# Side-chain changes in a nanobody designed against CutA1

The target was the divalent ion tolerance protein CutA1 from Pterygota.

Target sequence: MGDKIPTPYESGSNSVVFVTTPTKDAARKLARCITEHKLAACVNIIPQIESIYVWEGKVNEDSEYLMMIKTRTERIDELSKYVSENHPYSVAEVISLPIENGNLPYLNWIRETVPEKPVPK

Starting nanobody, numbered sequentially along the chain: EVQLVESGGGLVEAGGSLRLSCVASGLTDNNYAMAWFRQVPGQEREFVSHIVWSNGITYYADSVKGRFTISRDNAKNAMYLQMNELKPDDTAVYYCAASTHIRVSRGDEERISFWGQGTQVTVSS

The predicted pose of the binder on its target:
């Protein structure tokens, strides 16, 4: 028998998704739910970010929480829908970046943890 | 022009119930939040309850949690506050509020865009 060849990582098949929340409790609730629904492999919660932006001609400053979510790129639409339906803001921020590369054991763990999008019949 | 019209206030004995209504006009999409605030004369306005209009998620002040229920009727553009187990400390003018701010959170009075005229709730002991 020949050597087993590990499956190479396809650039962009996993993504990092960013979501902001106004409170730690909102971030923790969303993170638990998306992980339990297998829409995310891991969520890092970054406390005490500062958000500075213009709204209706005025500069706004908020103390917020940033969720850094690792998941399959093909599941982002489902993830975004879930977050929007359960988010304290009227318009949730859900934006993503593809993961170009990384260490293969971690990238495979994401794929093993988050199921593929169901194939329609 | 956005207008908020409250109704349903009145006098009620402690332990009783009231249902407040707020009818909104002039809001053109679901990207806003609605809230109830209350104020006792000589005091700062206090957050009571908040509903995210786009998804129906609700929030309550700790002092009313379990006794008050906020709800909405999208077809009528109406928000309600069911107030049960009323206490004398609930006596206040209750204001309907709406925010079109993209990042409004519960209790964020600075980001309220529109206010109703208020309706008096008086709870006798």
């Amino acid at each position: 028998m020949g050597d087993k060849i590990p499956t190479p990582y396809e650039s962009g098949s996993n993504s990092v998704v960013f979501v902001t929340t106004p409170t730690k409790d909102a971030a923790r609730k969303l993170a638990r739910c998306i992980t339990e629904h297998k829409l995310a492999a891991c969520v890092n919660i970054i406390p005490q970010i500062e958000s500075i932006y213009v709204w209706e001609g005025k500069v706004n400053e908020d103390s917020e929480y940033l969720m850094m979510i690792k998941t399959r790129t093909e599941r982002i639409d489902e993830l975004s829908k879930y977050v929007s339906e359960n988010h304290p803001y009227s318009v949730a921020e859900v934006i993503s970046l593809p993961i170009e590369n990384g260490n293969l054991p971690y990238l495979n763990w994401i794929r093993e943890t988050v199921p593929e999008k169901p194939v329609p019949k | 022009e956005v207008q908020l019209v409250e109704s349903g206030g009145g006098l009620v004995e402690a332990g009783g119930s009231l249902r407040l209504s707020c009818v909104a006009s002039g809001l053109t999409d679901n990207n806003y939040a609605m809230a109830w605030f209350r104020q006792v004369p000589g005091q700062e306005r206090e957050f009571v309850s908040h509903i995210v209009w786009s998804n129906g998620i609700t929030y309550y002040a700790d002092s009313v949690k379990g006794r008050f229920t906020i709800s909405r009727d999208n077809a009528k553009n109406a928000m309600y506050l069911q107030m049960n187990e009323l206490k004398p400390d609930d006596t206040a003018v209750y204001y309907c509020a709406a925010s079109t701010h993209i990042r409004v959170s519960r209790g964020d009075e600075e980001r309220i865009s529109f206010w109703g005229q208020g309706t008096q709730v008086t709870v006798s002991s």

All structures and all shifts in binding were computed, not measured.

## CDR2 and CDR3 around target residues 86 to 89

The first design carried Y59F in CDR2, where the binder's Tyr59 rested against target Pro88. Its predicted affinity seemed the same as that of the starting nanobody, which remained the reference, the best design so far. Phe59 still lay against the proline, suggesting that the hydroxyl contributed little.

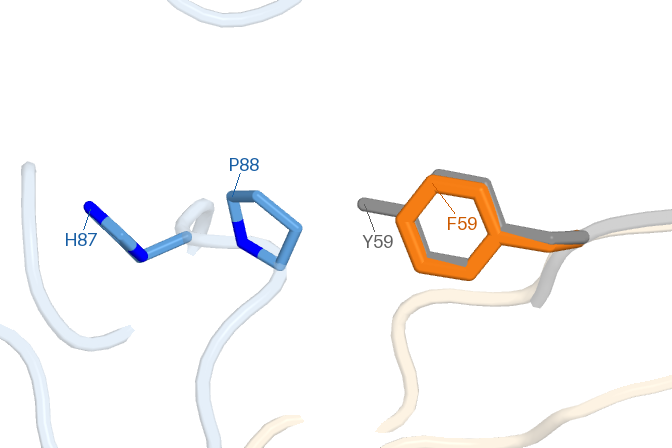
Y59F beside target His87 and Pro88, with the old side chain in gray, the new one in orange and target residues in blue. These views use one predicted model apiece and draw its polar contacts as dashes; the description keeps to bonds found in a majority of the models.

Y59R exchanged the same ring on target Pro88 for a flexible, charged side chain. The computed binding outlook was strongly negative, and Tyr59 stayed. The variant could not be placed reliably, but the tolerance of phenylalanine suggested that the proline favored a flat, nonpolar face.

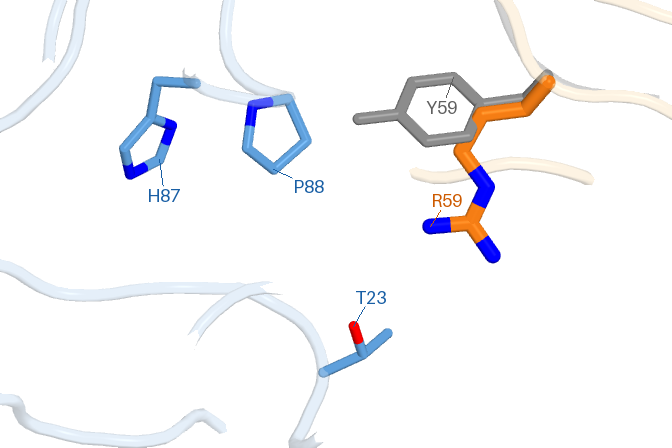
Y59R laid onto the earlier design's pose, near target Thr23, His87 and Pro88.

The next design combined I57L in CDR2 with R103K in CDR3. Ile57 had touched target Asn86, while Arg103 had lain against target Tyr53, Glu64 and Tyr89 and formed salt bridges with Glu64 and Glu93. The predicted verdict was improved binding, and this design became the reference. Leu57 reached target His87 as well as Asn86, and binder Val52 gained contact with target Ser90. Lys103 kept all of arginine's contacts except the bridge to target Glu93. Leucine's different branching may have fitted better, but neither change could be credited alone.

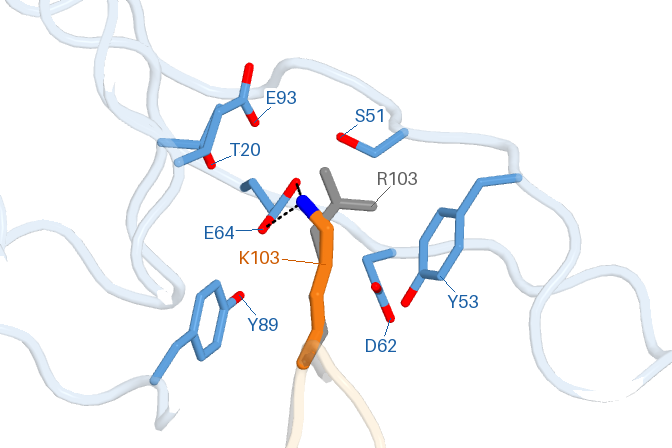
R103K among target Tyr53, Asp62, Glu64, Tyr89 and Glu93.

## The target's Ser90 loop and neighboring strands

N31G removed the CDR1 side chain that leaned on target Val91. The computed call was weaker binding than the reference, so Asn31 was retained. The Gly31 backbone hydrogen-bonded to target Ser90, but binder Tyr32 lost its own bond there and binder Leu57 left target His87. New CDR3 contacts with target Glu56, Asn60 and Val91 apparently did not compensate, perhaps because glycine loosened CDR1.

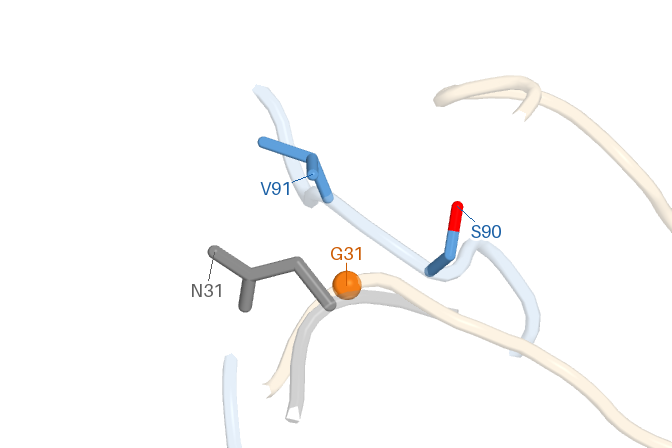
N31G beside target Ser90 and Val91.

R111H altered a CDR3 arginine that hydrogen-bonded to target Tyr53 and Asn60 and formed a salt bridge with target Asp62. Modelled with the target, the variant seemed a far weaker binder and was set aside. No dependable arrangement emerged; histidine, shorter and mostly uncharged, probably could not span the same partners.

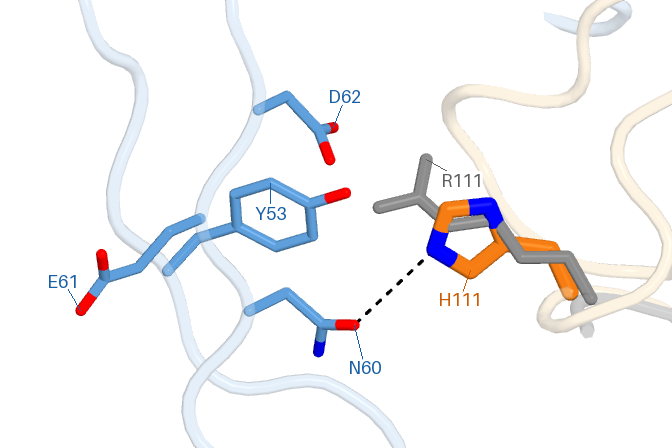
R111H near target Tyr53, Asn60 and Asp62.

I102P placed proline in CDR3, where Ile102 of the reference lay against target Trp55. Predicted affinity appeared higher, and the design became the new reference. Pro102 touched target Trp55 and Val91 and made main-chain hydrogen bonds with the backbone of target Ser90 and Val91, although binder Val52 lost its contact with Ser90. Proline restricts backbone rotation and may have held the loop in a shape suited to this pairing.

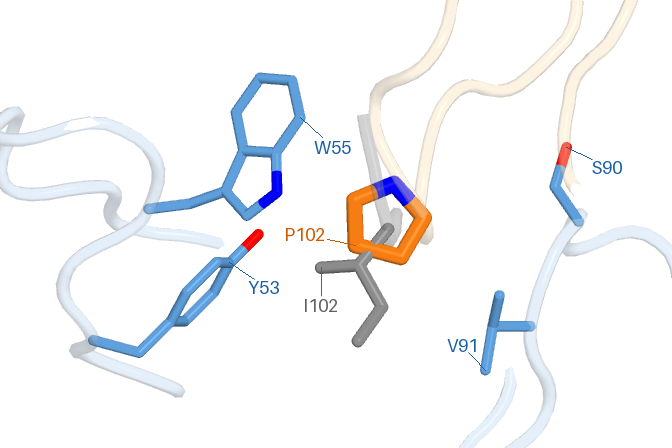
I102P with target Tyr53, Trp55, Ser90 and Val91.

T100L changed a CDR3 threonine that only grazed target Trp55 and Glu56. The predicted outlook was neutral, and the reference stood. Leu100 merely brushed the tryptophan, probably too lightly for its added hydrophobic surface to matter.

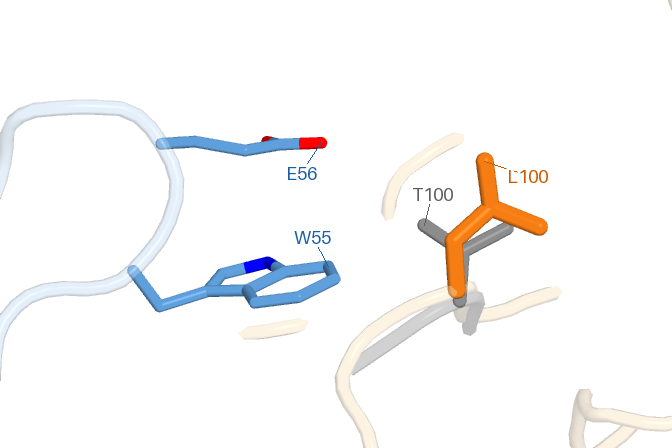
T100L near target Trp55 and Glu56.

V52Y enlarged a CDR2 residue that sat against target Pro88. The computed verdict was much worse binding, and Val52 was kept. The complex could not be modelled with confidence, so crowding by the large ring was only a plausible explanation.

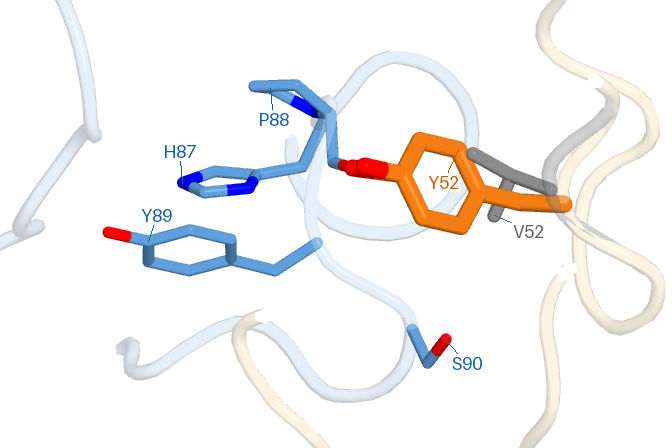
V52Y beside target His87, Pro88, Tyr89 and Ser90.

R111Y put tyrosine in place of the arginine that linked target Tyr53, Asn60 and Asp62. The prediction called binding weakened relative to the reference, and the change was dropped. Tyr111 kept only a hydrogen bond to target Asp62, while binder His101 lost its bond to target Asn60 and binder Pro102 came away from target Trp55. A neutral hydroxyl seemed only a partial substitute for arginine's charged group.

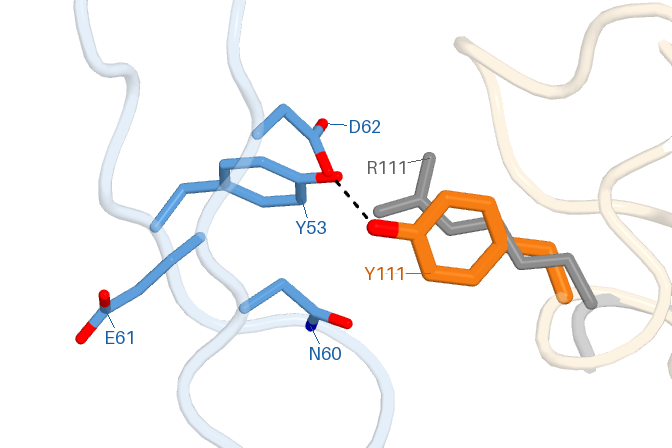
R111Y near target Tyr53, Asn60 and Asp62.

## The target's helix end, Pro22 and Ser90

Y32M in CDR1 and N55R in CDR2 were made together. The Tyr32 backbone had bonded to target Ser90, and Asn55 had touched target Glu85 and bonded to the backbone of target Ser84, Glu85 and His87. In the modelled complex this variant appeared to bind far more weakly, and neither change was kept. Its position on the target was uncertain. Arginine may have been too long for asparagine's bonds, but loss of the binder's Tyr32 ring could also have been responsible.

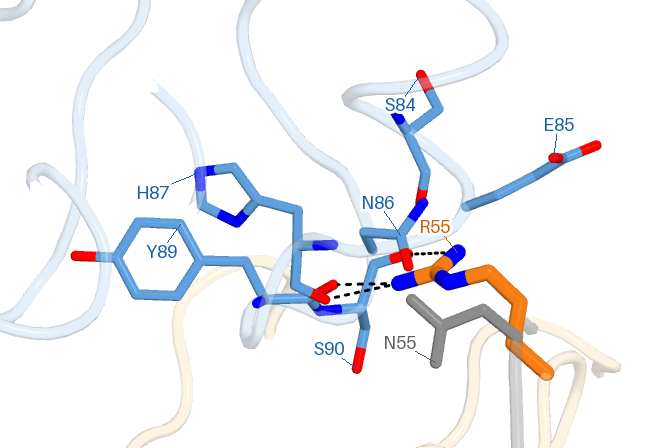
N55R near target Ser84, Glu85, Asn86 and His87.

S105T added a methyl group to a CDR3 serine that had no lasting target contact in the reference. Affinity seemed higher in the prediction, and this design took over as the reference. Thr105 settled against target Pro22 and Tyr89, whose rings probably offered the methyl group a small nonpolar surface to cover.

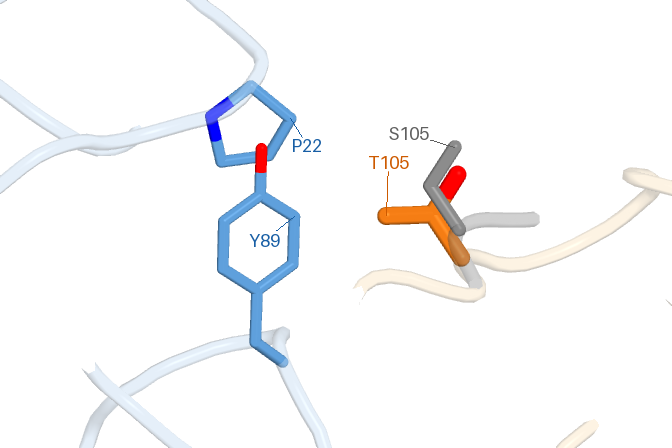
S105T with target Pro22 and Tyr89.

S54N changed the CDR2 serine that hydrogen-bonded to the backbone of target Ser90. The expected outlook for binding was neutral, leaving the reference in place. Asn54 made the same bond, suggesting that either small polar side chain could serve.

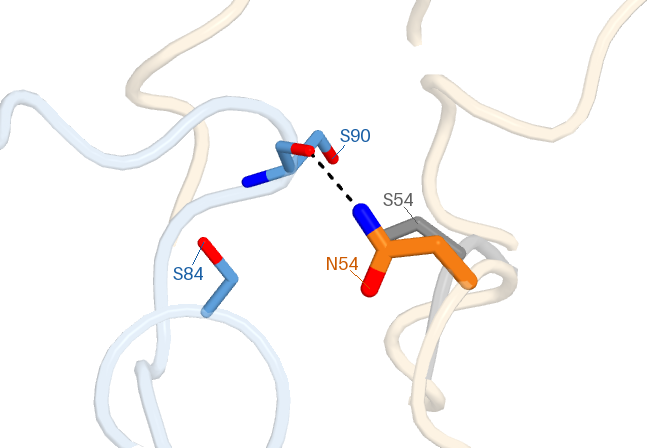
S54N beside target Ser84 and Ser90.

N55P replaced the asparagine that, in this reference, touched target Glu85 and bonded to the backbone of target Ser84 and His87. The predicted verdict was a large loss of binding, so Asn55 remained. Pro55 still touched the glutamate but made neither bond. Binder Tyr32 and Ser54 also lost their bonds to target Ser90, although the backbone of binder His101 gained one. Backbone groups exposed at a helix end suit an amide partner, which proline could not supply, and its rigidity may also have shifted the loop.

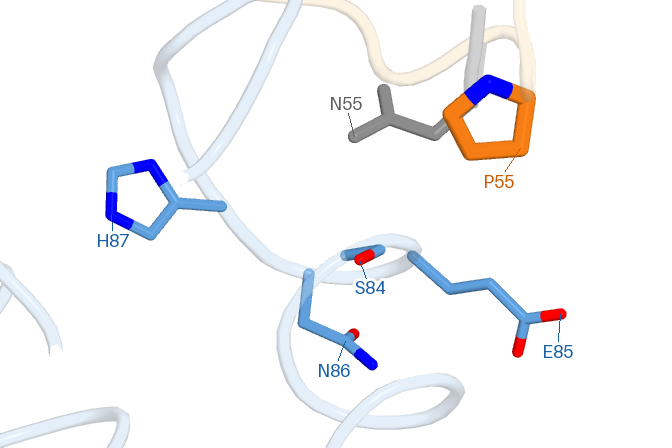
N55P near target Ser84, Glu85, Asn86 and His87.

## The Asp62 and Ser90 sides of the target site

R111E reversed the charge of the binder residue that engaged target Tyr53, Asn60 and Asp62. The computed call was greatly weakened binding, and the reference was unchanged. Glu111 only skimmed target Trp55, and the hydrogen bond of binder His101 moved from target Asn60 to Tyr53. Repulsion from the aspartate may have contributed, though losing arginine's bonds could have sufficed.

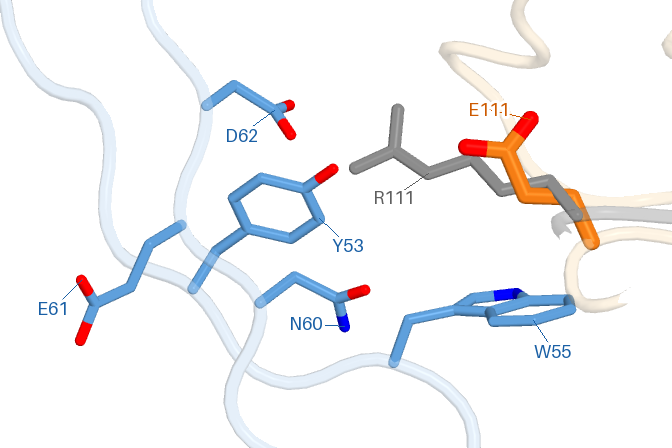
R111E near target Tyr53, Trp55, Asn60 and Asp62.

Another design paired S54N with V104Y in CDR3. Ser54 had bonded to the backbone of target Ser90, while Val104 lay at the fringe of target Pro88, Tyr89 and Ser90. Modelled in complex, the variant seemed to bind about as well as the reference and was not adopted. Asn54 preserved the bond, and Tyr104 made only glancing contact with target Pro88 and Tyr89, so its ring probably added little buried surface.

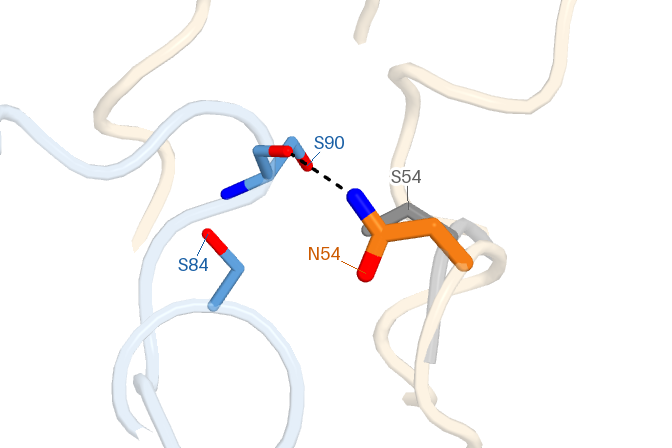
S54N, from the design that also carried V104Y, beside target Ser84 and Ser90.

R111M substituted a long, uncharged side chain for the arginine bonded to target Tyr53, Asn60 and Asp62. Predicted affinity appeared far lower than that of the reference, which was retained. Met111 lay only loosely near target Tyr53, Trp55 and Asn60, and binder His101 again switched its bond from target Asn60 to Tyr53. Length without a charged, hydrogen-bonding tip was apparently insufficient.

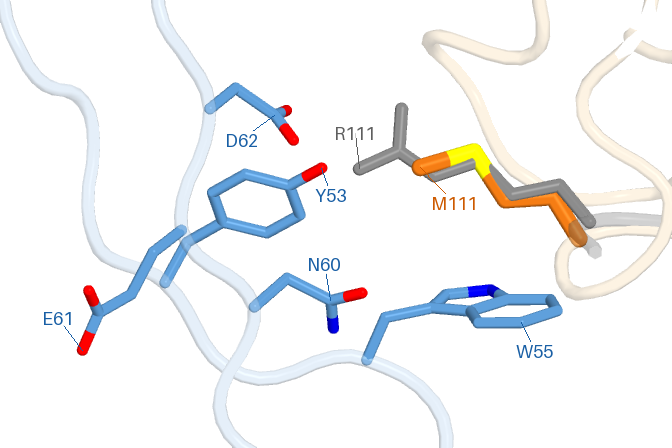
R111M near target Tyr53, Trp55, Asn60 and Asp62.

R111A cut the same arginine, the partner of target Tyr53, Asn60 and Asp62, back to a methyl group. The computed outlook was strongly negative, and Arg111 stayed. Ala111 scarcely reached target Trp55, binder Pro102 lost contact with that residue, and binder His101 made the same switch. Binder Lys103 picked up a salt bridge with target Asp62, but pairing that charge seemingly could not replace arginine's wider network.

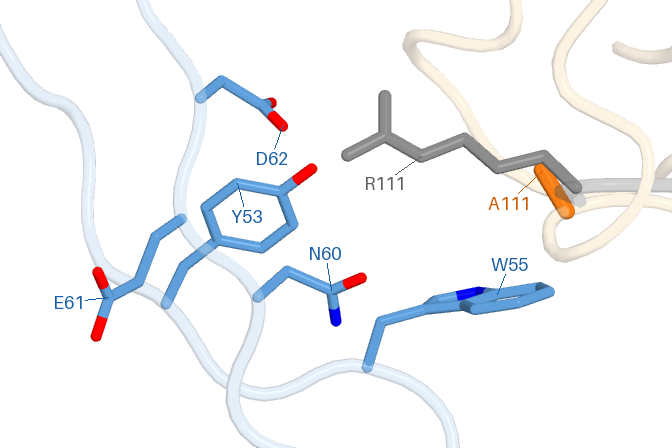
R111A near target Tyr53, Trp55, Asn60 and Asp62.

S54N was also combined with T100L, changing the serine bonded to target Ser90 and the threonine at the edge of target Trp55 and Glu56. The predicted verdict was steady binding, and the reference held. Asn54 kept the bond, Leu100 brushed the tryptophan, and binder Ala33 gained a backbone bond to target Ser90 without evident benefit. The result matched the neutrality of each change alone.

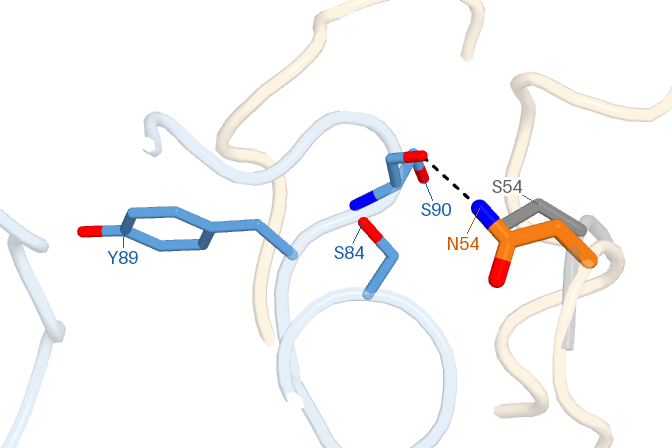
S54N, from the design that also carried T100L, beside target Ser84, Tyr89 and Ser90.

## The interface as a whole

The best design carried I57L, I102P, R103K and S105T. It was predicted to bind far better than the starting nanobody, with moderate confidence in the modelled interface.

Final sequence: EVQLVESGGGLVEAGGSLRLSCVASGLTDNNYAMAWFRQVPGQEREFVSHIVWSNGLTYYADSVKGRFTISRDNAKNAMYLQMNELKPDDTAVYYCAASTHPKVTRGDEERISFWGQGTQVTVSS

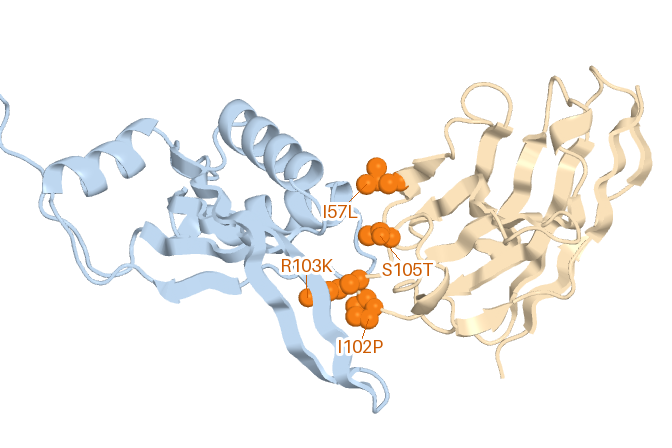
The final complex, with the target in pale blue, the binder in pale orange and side chains that differ from the start as orange spheres.

Along the target's strands, the predictions favored a polar CDR3 network: Arg111 bonded to target Tyr53, Asn60 and Asp62, His101 to target Asn60, and Lys103 to target Glu64. Every replacement of Arg111 lowered predicted binding, with tyrosine, which kept a bond to the aspartate, costing least. They also favored proline at binder position 102, against target Trp55 and Val91, and threonine at 105, against target Pro22 and Tyr89.

Along target residues 84 to 91, the favored binder had an aromatic ring at 59, asparagine at 55, serine or asparagine at 54, and a compact valine at 52. Leucine at 57 was supported only together with Lys103. In CDR1, Asn31 covered target Val91 and the Tyr32 backbone held target Ser90. Larger side chains at the binder's peripheral positions 100 and 104 brought no evident gain. The predictions argued against glycine at 31, a bulky ring at 52, proline at 55, arginine at 59, the pairing of Y32M with N55R and, most consistently, giving up Arg111.